Engineer: The target is a bacterial DUF4258 domain-containing protein.

Target sequence: MEDKPTTYNVAITVNDHSISTVRIGRHYLMKHASYMNDQLILELVKILDGGNFPVNSTTNGIDYYVADVILDDPGKIYRIIWLFEGESLEILGVINTYRRKKKGKS

Starting binder: MRQLVIDIRNGLERFLKTGDLKDYYNLMDLIVEKDDDATPSEQRFIMAVVAIAYQKYAEEEAKQ

Modelled complex:
Amino acid sequence: MEDKPTTYNVAITVNDHSISTVRIGRHYLMKHASYMNDQLILELVKILDGGNFPVNSTTNGIDYYVADVILDDPGKIYRIIWLFEGESLEILGVINTYRRKKKGKS
Amino acid sequence: MRQLVIDIRNGLERFLKTGDLKDYYNLMDLIVEKDDDATPSEQRFIMAVVAIAYQKYAEEEAKQ
Repeated sequence: MEDKPTTYNVAITVNDHSISTVRIGRHYLMKHASYMNDQLILELVKILDGGNFPVNSTTNGIDYYVADVILDDPGKIYRIIWLFEGESLEILGVINTYRRKKKGKS
Repeated sequence: MRQLVIDIRNGLERFLKTGDLKDYYNLMDLIVEKDDDATPSEQRFIMAVVAIAYQKYAEEEAKQ
């Protein structure tokens, strides 16, 4: 089992940034994400394509984002928390991803 | 102040004091567990905790 984050190639646009890489923290997902895996997270990230999201919070000059997304089942709402990384902001770093326990309207 | 806020604040304080990645992961698990019960005000607090904890986590990782 690796502690290193896992990266994947993508071609999406989020907040007008051309994203080529998604970075996922593998060990967090394996600890308690009962059904979360890299494939599901990538699908959730791809739903962000073409989106423009408001900054949720800024800490030490770094902007953090959150979105609630629905994949295929409208009864399952997922929250994804991310930031942009890389010299050209080409990396979408996934901080945390989890299924919300109830249907929420964010 | 509701118990979930107290527990999350204490978890953050513990991680900030120790720098131990186990405390970071325990805090994130607690947040996932409590998020659905949080009011909008409490969710704003939780997001601030996430940002602070992540920045501390990144600092600790950079020391490696």

Analyst: All structures and effects on binding here are computed predictions, not measurements.

Engineer: Binder Asp35 salt-bridges target Arg79 and hydrogen-bonds to Tyr98, while binder Asp36 pairs with target Arg100 and bonds to the Lys101 and Lys102 backbone. Would D35E with D36E be a gain or a loss?

Analyst: A large predicted loss, with no reliable placement on the target. Glutamate keeps the charge but may overshoot these partners. The starting binder remains the working design until a mutant improves on it.

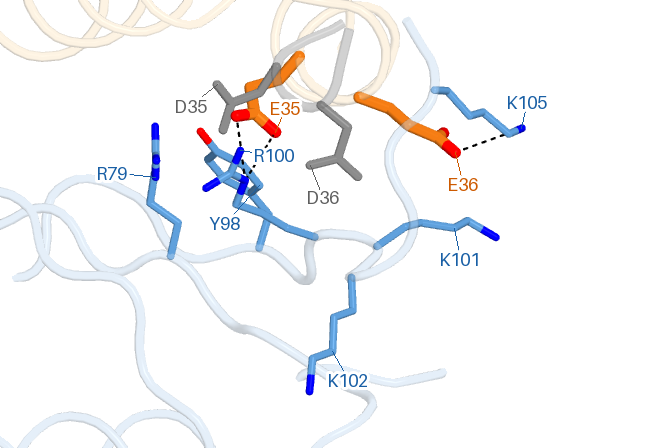
D35E and D36E, with old side chains gray, new ones orange, and target residues including Arg79, Tyr98 and Arg100 blue. These views use one predicted model apiece and draw its polar contacts as dashes; the discussion ignores those that don't recur across predictions.

Engineer: Binder Gln55 hydrogen-bonds to the target's Asn60, Tyr64 and Thr59 backbone. Does Q55M raise, lower or preserve binding?

Analyst: It lowers predicted binding sharply, leaving the complex uncertain. Methionine is similar in size but presumably cannot replace the amide's hydrogen bonds.

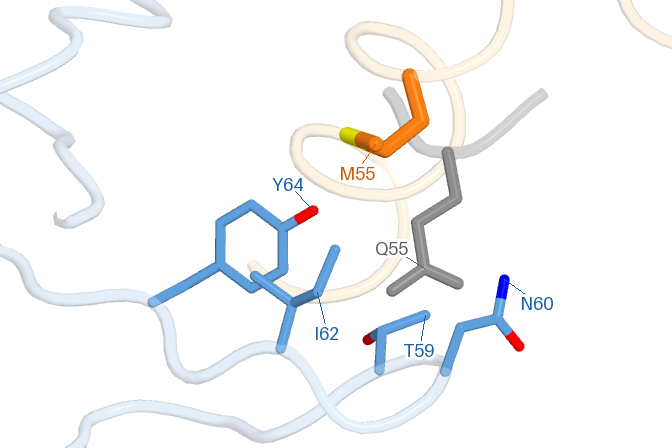
Q55M beside target Thr59, Asn60 and Tyr64.

Engineer: Binder Tyr25 rests against target His27 and Tyr28. Binder Tyr54 touches target Leu83 and Ile95 and hydrogen-bonds to Arg23 and Glu85. Does Y25R with Y54M outperform the working design?

Analyst: No, it is predicted to underperform badly, with no clear docking. Losing either aromatic ring could be responsible.

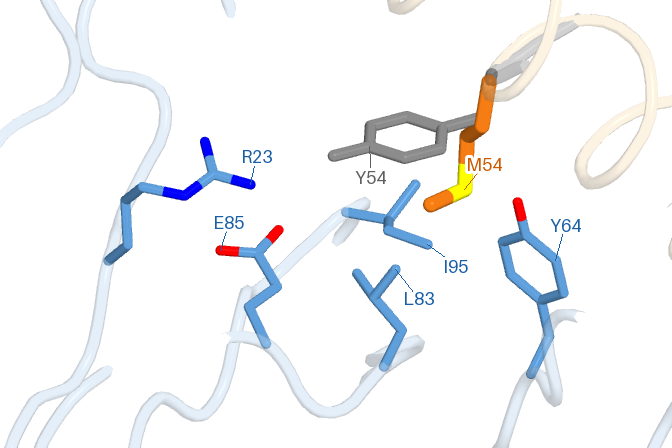
Y54M overlaid on the earlier pose, near target Leu83 and Ile95.

Engineer: Returning to binder Gln55 and its hydrogen bonds, how does Q55E compare in affinity?

Analyst: It falls short in the prediction, and its placement is unsure. Glutamate keeps the shape but cannot donate a hydrogen bond, which the target's Thr59 backbone probably needs.

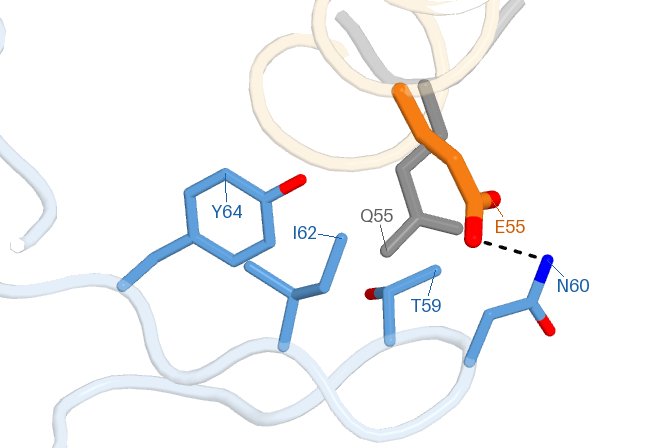
Q55E near target Thr59, Asn60 and Tyr64.

Engineer: What's the likely effect of Y54V, replacing the binder ring that lies on target Leu83 and Ile95?

Analyst: Likely a loss, with no dependable bound arrangement. Valine is hydrophobic but may be too short to cover that patch.

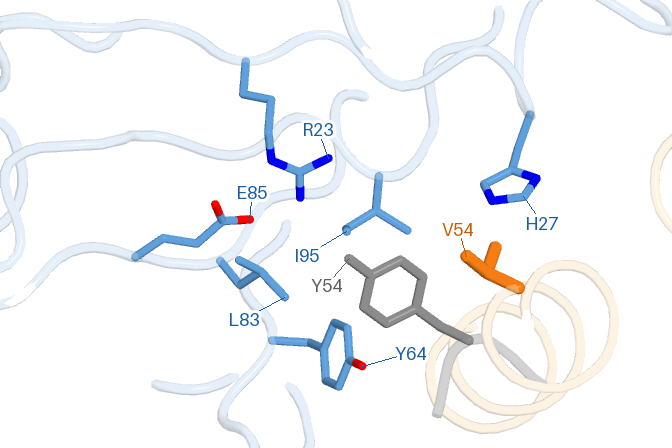
Y54V facing target Leu83 and Ile95.

Engineer: How would binding shift if that same tyrosine, bonded to target Arg23 and Glu85, took on Y54H?

Analyst: It is predicted to strengthen greatly, so Y54H enters the working design. Histidine keeps the contacts with target Leu83 and Ile95 but gives up those hydrogen bonds. A smaller flat ring may simply fit better against these strands.

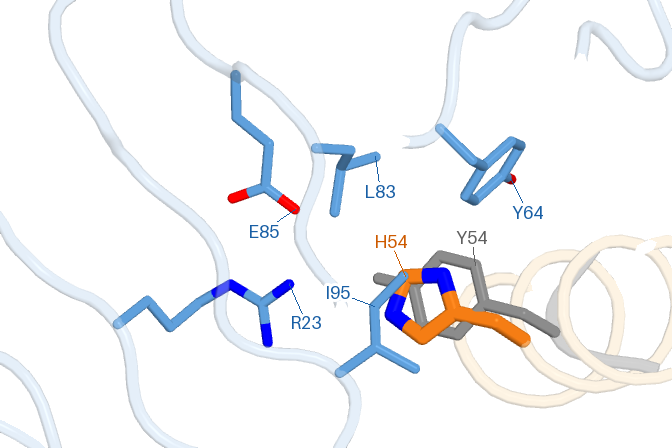
Y54H among target Arg23, Leu83, Glu85 and Ile95.

Engineer: Binder Val32 now touches target His32 and Tyr98, and binder Asp36 holds target Arg100 and Lys101. Would V32G with D36S be a gain or a loss?

Analyst: A predicted gain, and both changes carry forward. Binder Gly32 only grazes the target, while Ser36 loses the salt bridge but keeps the bond to target Lys101's backbone. Binder Met28 gains packing and a backbone hydrogen bond with target Asn96, and binder His54 reaches target Tyr64. Smaller residues may let the helix settle closer, though neither change can be credited alone.

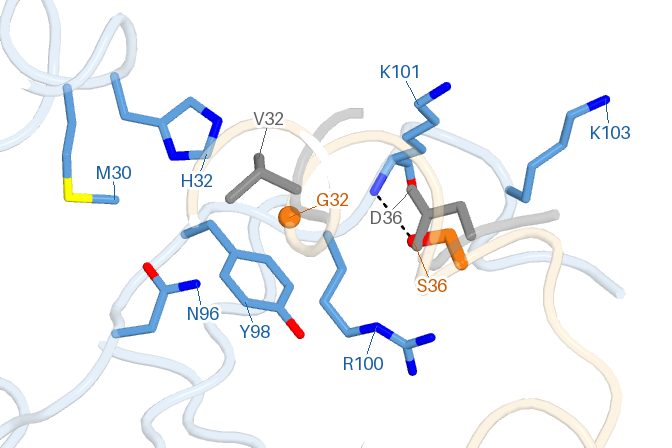
V32G and D36S near target Asn96, Tyr98 and Lys101.

Engineer: Binder Asp29 lies against target Met30 and Lys31, bonding to the latter's backbone. Does D29H raise, lower or preserve binding?

Analyst: It lowers modelled binding steeply, and no convincing complex emerges. A small carboxylate probably suits that backbone, and the positive lysine, better than a ring.

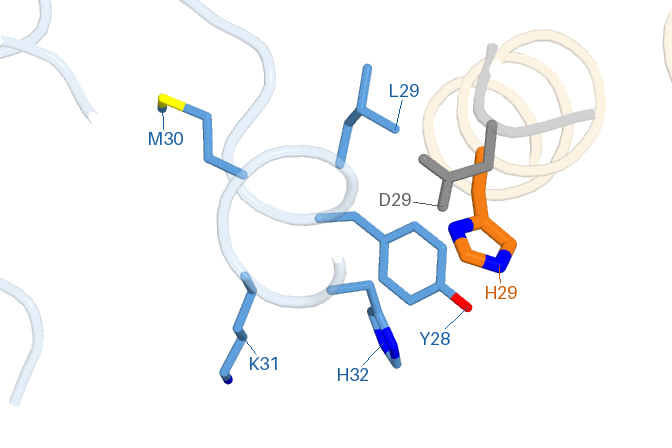
D29H beside target Met30 and Lys31.

Engineer: Binder Asp35 still engages target Arg79 and Tyr98. Does D35P outperform the working design?

Analyst: No, it is expected to do far worse, with its position unresolved. Proline removes the charge and may also distort the binder's second helix.

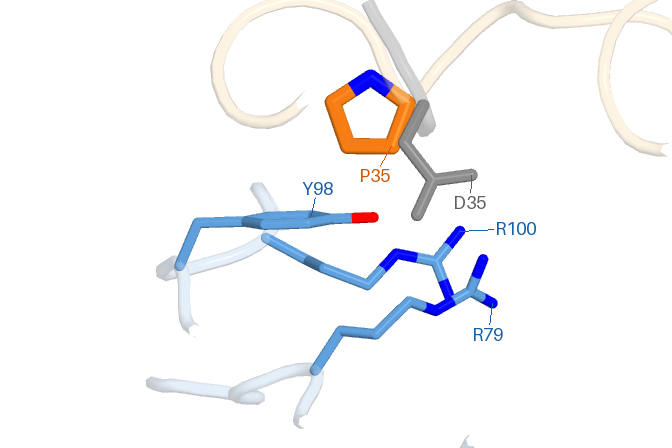
D35P near target Arg79 and Tyr98.

Engineer: Binder Val50 sits against target Ile81. How does V50L compare in affinity?

Analyst: It closely matches the working design in the prediction and is not kept. Leucine also reaches target Tyr64 and Ile95, so there seems to be room, but extra contact brings no evident benefit.

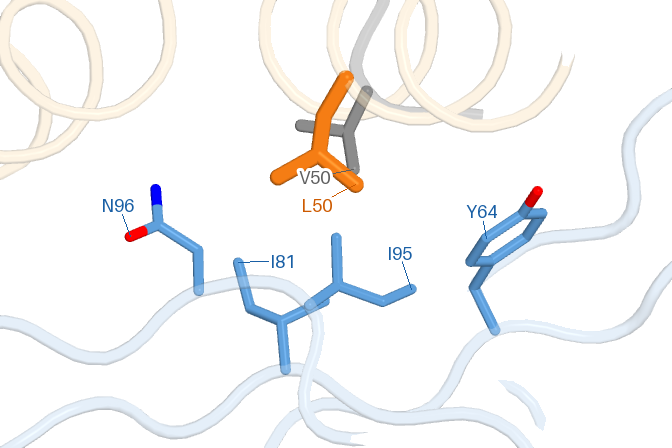
V50L among target Tyr64, Ile81 and Ile95.

Engineer: Binder Glu33 only brushes target Lys101. What's the likely effect of E33D?

Analyst: Likely no real change, so glutamate stays. Aspartate skims target Lys31 instead, suggesting a peripheral position where either acid serves.

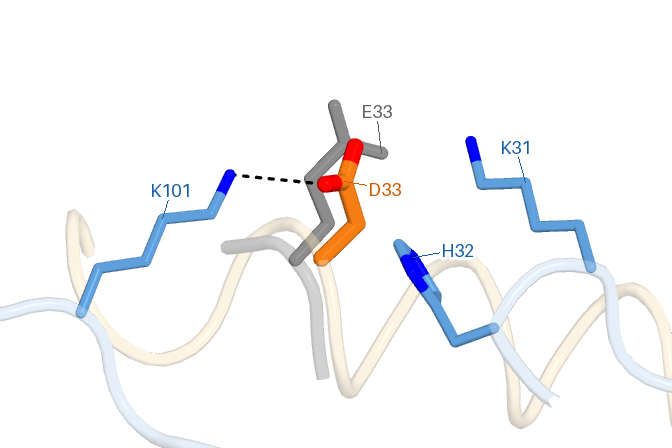
E33D near target Lys31 and Lys101.

Engineer: How would binding shift with D35F, replacing the binder's acid at target Arg79 and Tyr98?

Analyst: It is predicted to weaken severely, without a trustworthy fit. Phenylalanine is bulky and offers neither the salt bridge nor the hydrogen bond, which probably explains the loss.

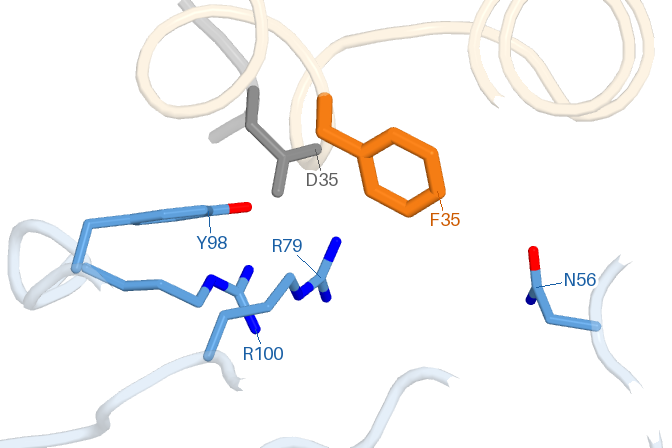
D35F beside target Arg79 and Tyr98.

Engineer: Binder Tyr24 and Glu33 make glancing contact with target Ile95 and Lys101, respectively. Would Y24R with E33G be a gain or a loss?

Analyst: A large computed loss. Binder Arg24 bonds to target Ile95's backbone, but binder Met28 loses its bond to target Asn96. Glycine may loosen the helix, or arginine may displace it; the contacts don't settle which.

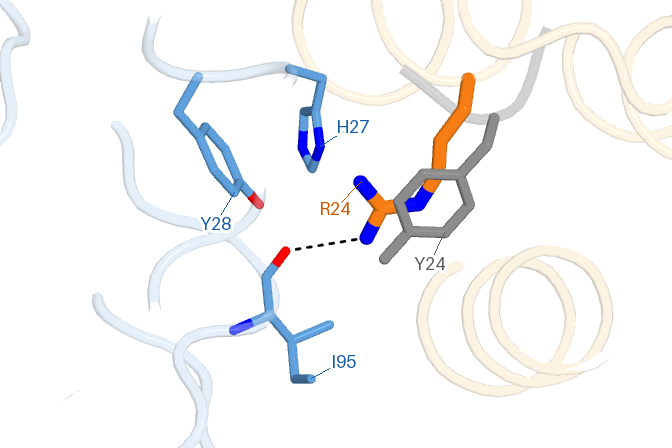
Y24R near target His27, Tyr28 and Ile95.

Engineer: Binder Asp37 hardly reaches target Lys101, while binder Gln55 bonds to target Thr59, Asn60 and Tyr64. Does D37E with Q55R raise, lower or preserve binding?

Analyst: It lowers predicted binding. Binder Glu37 finds no stable partner, Arg55 merely brushes target Asn60, and binder His54 leaves target Tyr64. The missing glutamine bonds are a plausible cause, though the changes aren't separated.

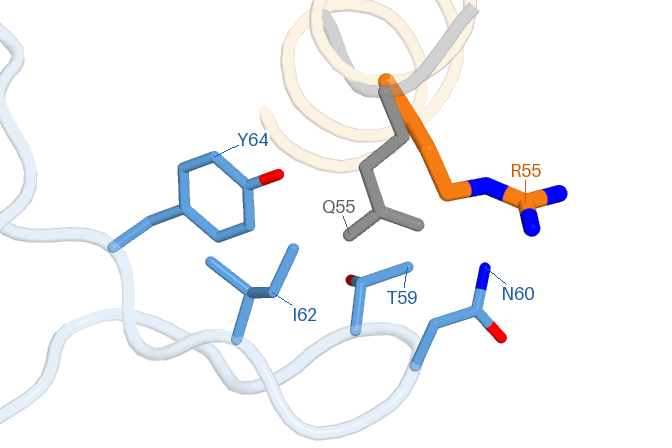
Q55R beside target Thr59, Asn60 and Tyr64.

Engineer: Binder His54 nestles against target Tyr64, Leu83 and Ile95. Does H54N outperform the working design?

Analyst: No, it underperforms heavily in the prediction, with no settled binding mode. Being small and polar apparently isn't enough without the ring's packing surface.

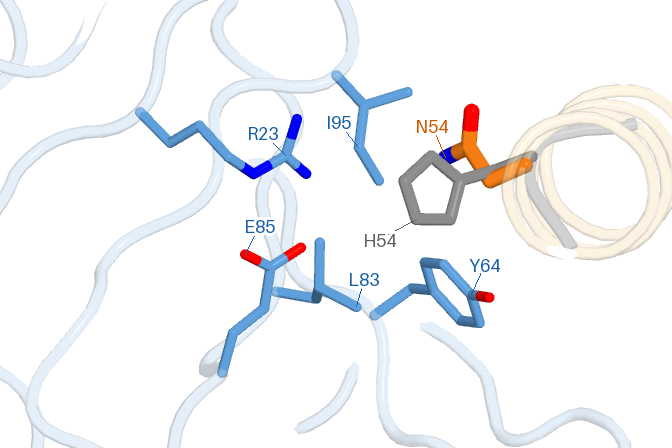
H54N overlaid on the earlier pose, near target Tyr64, Leu83 and Ile95.

Engineer: Binder Tyr25 now bonds to target Arg26's backbone and covers Leu29 and Met30, while binder Asp35 pairs with target Arg79. How does Y25E with D35K compare in affinity?

Analyst: It is expected to fall far short, and cannot be placed reliably. Glutamate forfeits aromatic packing and lysine could repel the target's Arg79; either might suffice.

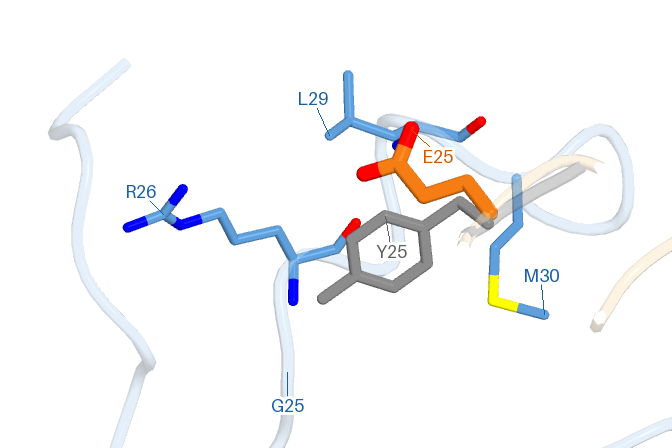
Y25E overlaid on the earlier pose, near target Arg26, Leu29 and Met30.

Engineer: Binder Ser36 bonds to target Lys101's backbone, and binder Met47 lies across target Asn56, Val66 and Ile81. What's the likely effect of S36E with M47H?

Analyst: A large predicted loss. Binder His47 hydrogen-bonds to target Asn56 and Arg79 but leaves Ile81, and binder Gln43 also bonds to that arginine. Binder Glu36 scarcely touches the target, and binder Asp29 loses its packing against target Lys31. The new polar contacts apparently cannot repay the lost packing and backbone bond.

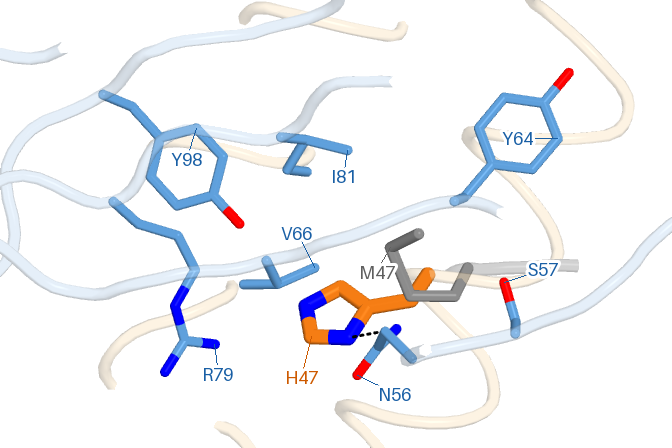
M47H among target Asn56, Val66, Arg79 and Ile81.

Engineer: Binder Asp29 holds target Lys31's backbone, and binder His54 covers target Tyr64, Leu83 and Ile95. How would binding shift with D29R and H54V?

Analyst: It would weaken greatly by the prediction, leaving no well-defined complex. Reversing the charge beside a lysine and removing the ring could both contribute.

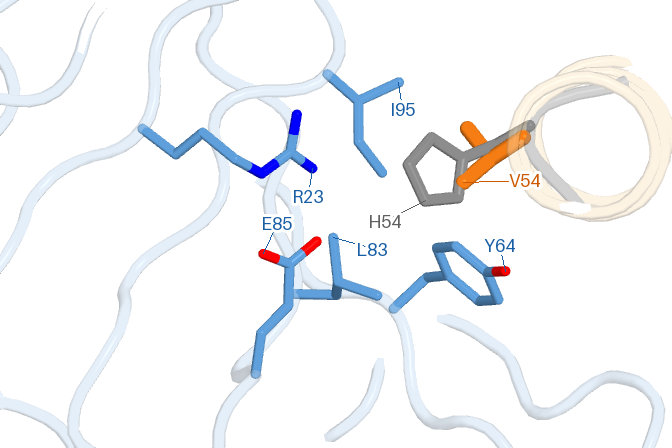
H54V overlaid on the earlier pose, beside target Tyr64, Leu83 and Ile95.

Engineer: Binder Val50 meets target Ile81, a helical turn from binder His54 on its hydrophobic patch. Would V50W with H54L be a gain or a loss?

Analyst: A large predicted loss, with the docking in doubt. Tryptophan may overfill a space that accepts leucine, while leucine at position 54 lacks a flat face.

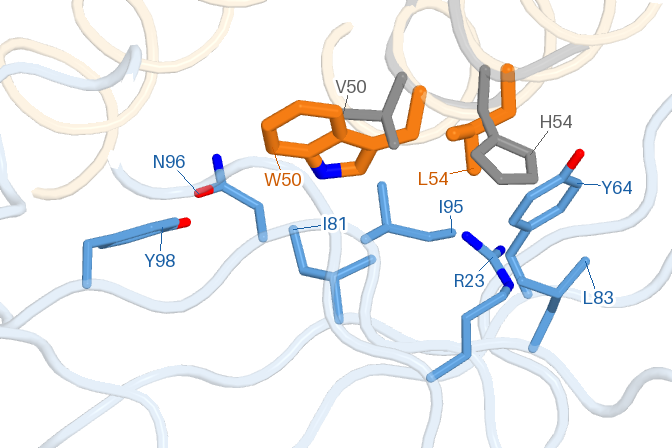
V50W and H54L overlaid on the earlier pose, near target Ile81, Leu83 and Ile95.

Engineer: Which design is best overall?

Analyst: The one carrying V32G, D36S and Y54H, predicted to bind far better than the start, with a confidently modelled interface.

Final sequence: MRQLVIDIRNGLERFLKTGDLKDYYNLMDLIGEKDSDATPSEQRFIMAVVAIAHQKYAEEEAKQ

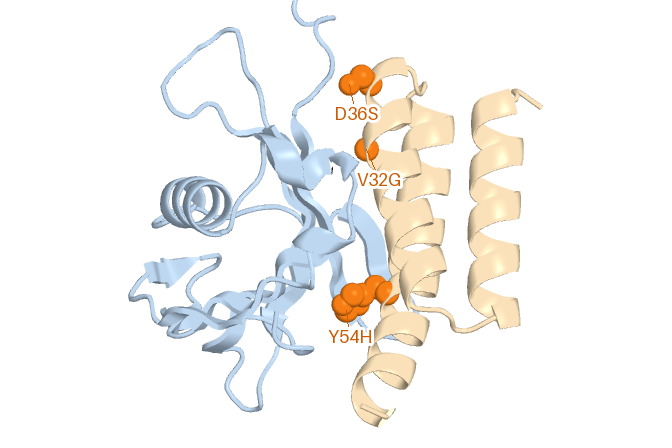
The final complex, with the target pale blue, the binder pale orange and the changed side chains as orange spheres.

Engineer: What does this target want from a binder?

Analyst: On the binder's third helix, the predictions favor a compact ring, His54, against target Tyr64, Leu83 and Ile95, and an amide, Gln55, bonding to target Thr59, Asn60 and Tyr64. The binder's nonpolar Met47, Val50 and Ala51 complete that face, with leucine tolerated at 50.

On the second helix, they favor short acids: Asp35 for target Arg79 and Tyr98, and Asp29 for target Lys31's backbone. Binder Tyr25 supplies aromatic packing, and small residues at 32 and 36, taken together, seem to help binder Met28 reach target Asn96.

They argue against replacing those aspartates or the glutamine, and against enlarging or removing the ring at 54. New contacts appear to be a poor trade when they cost existing packing or backbone hydrogen bonds.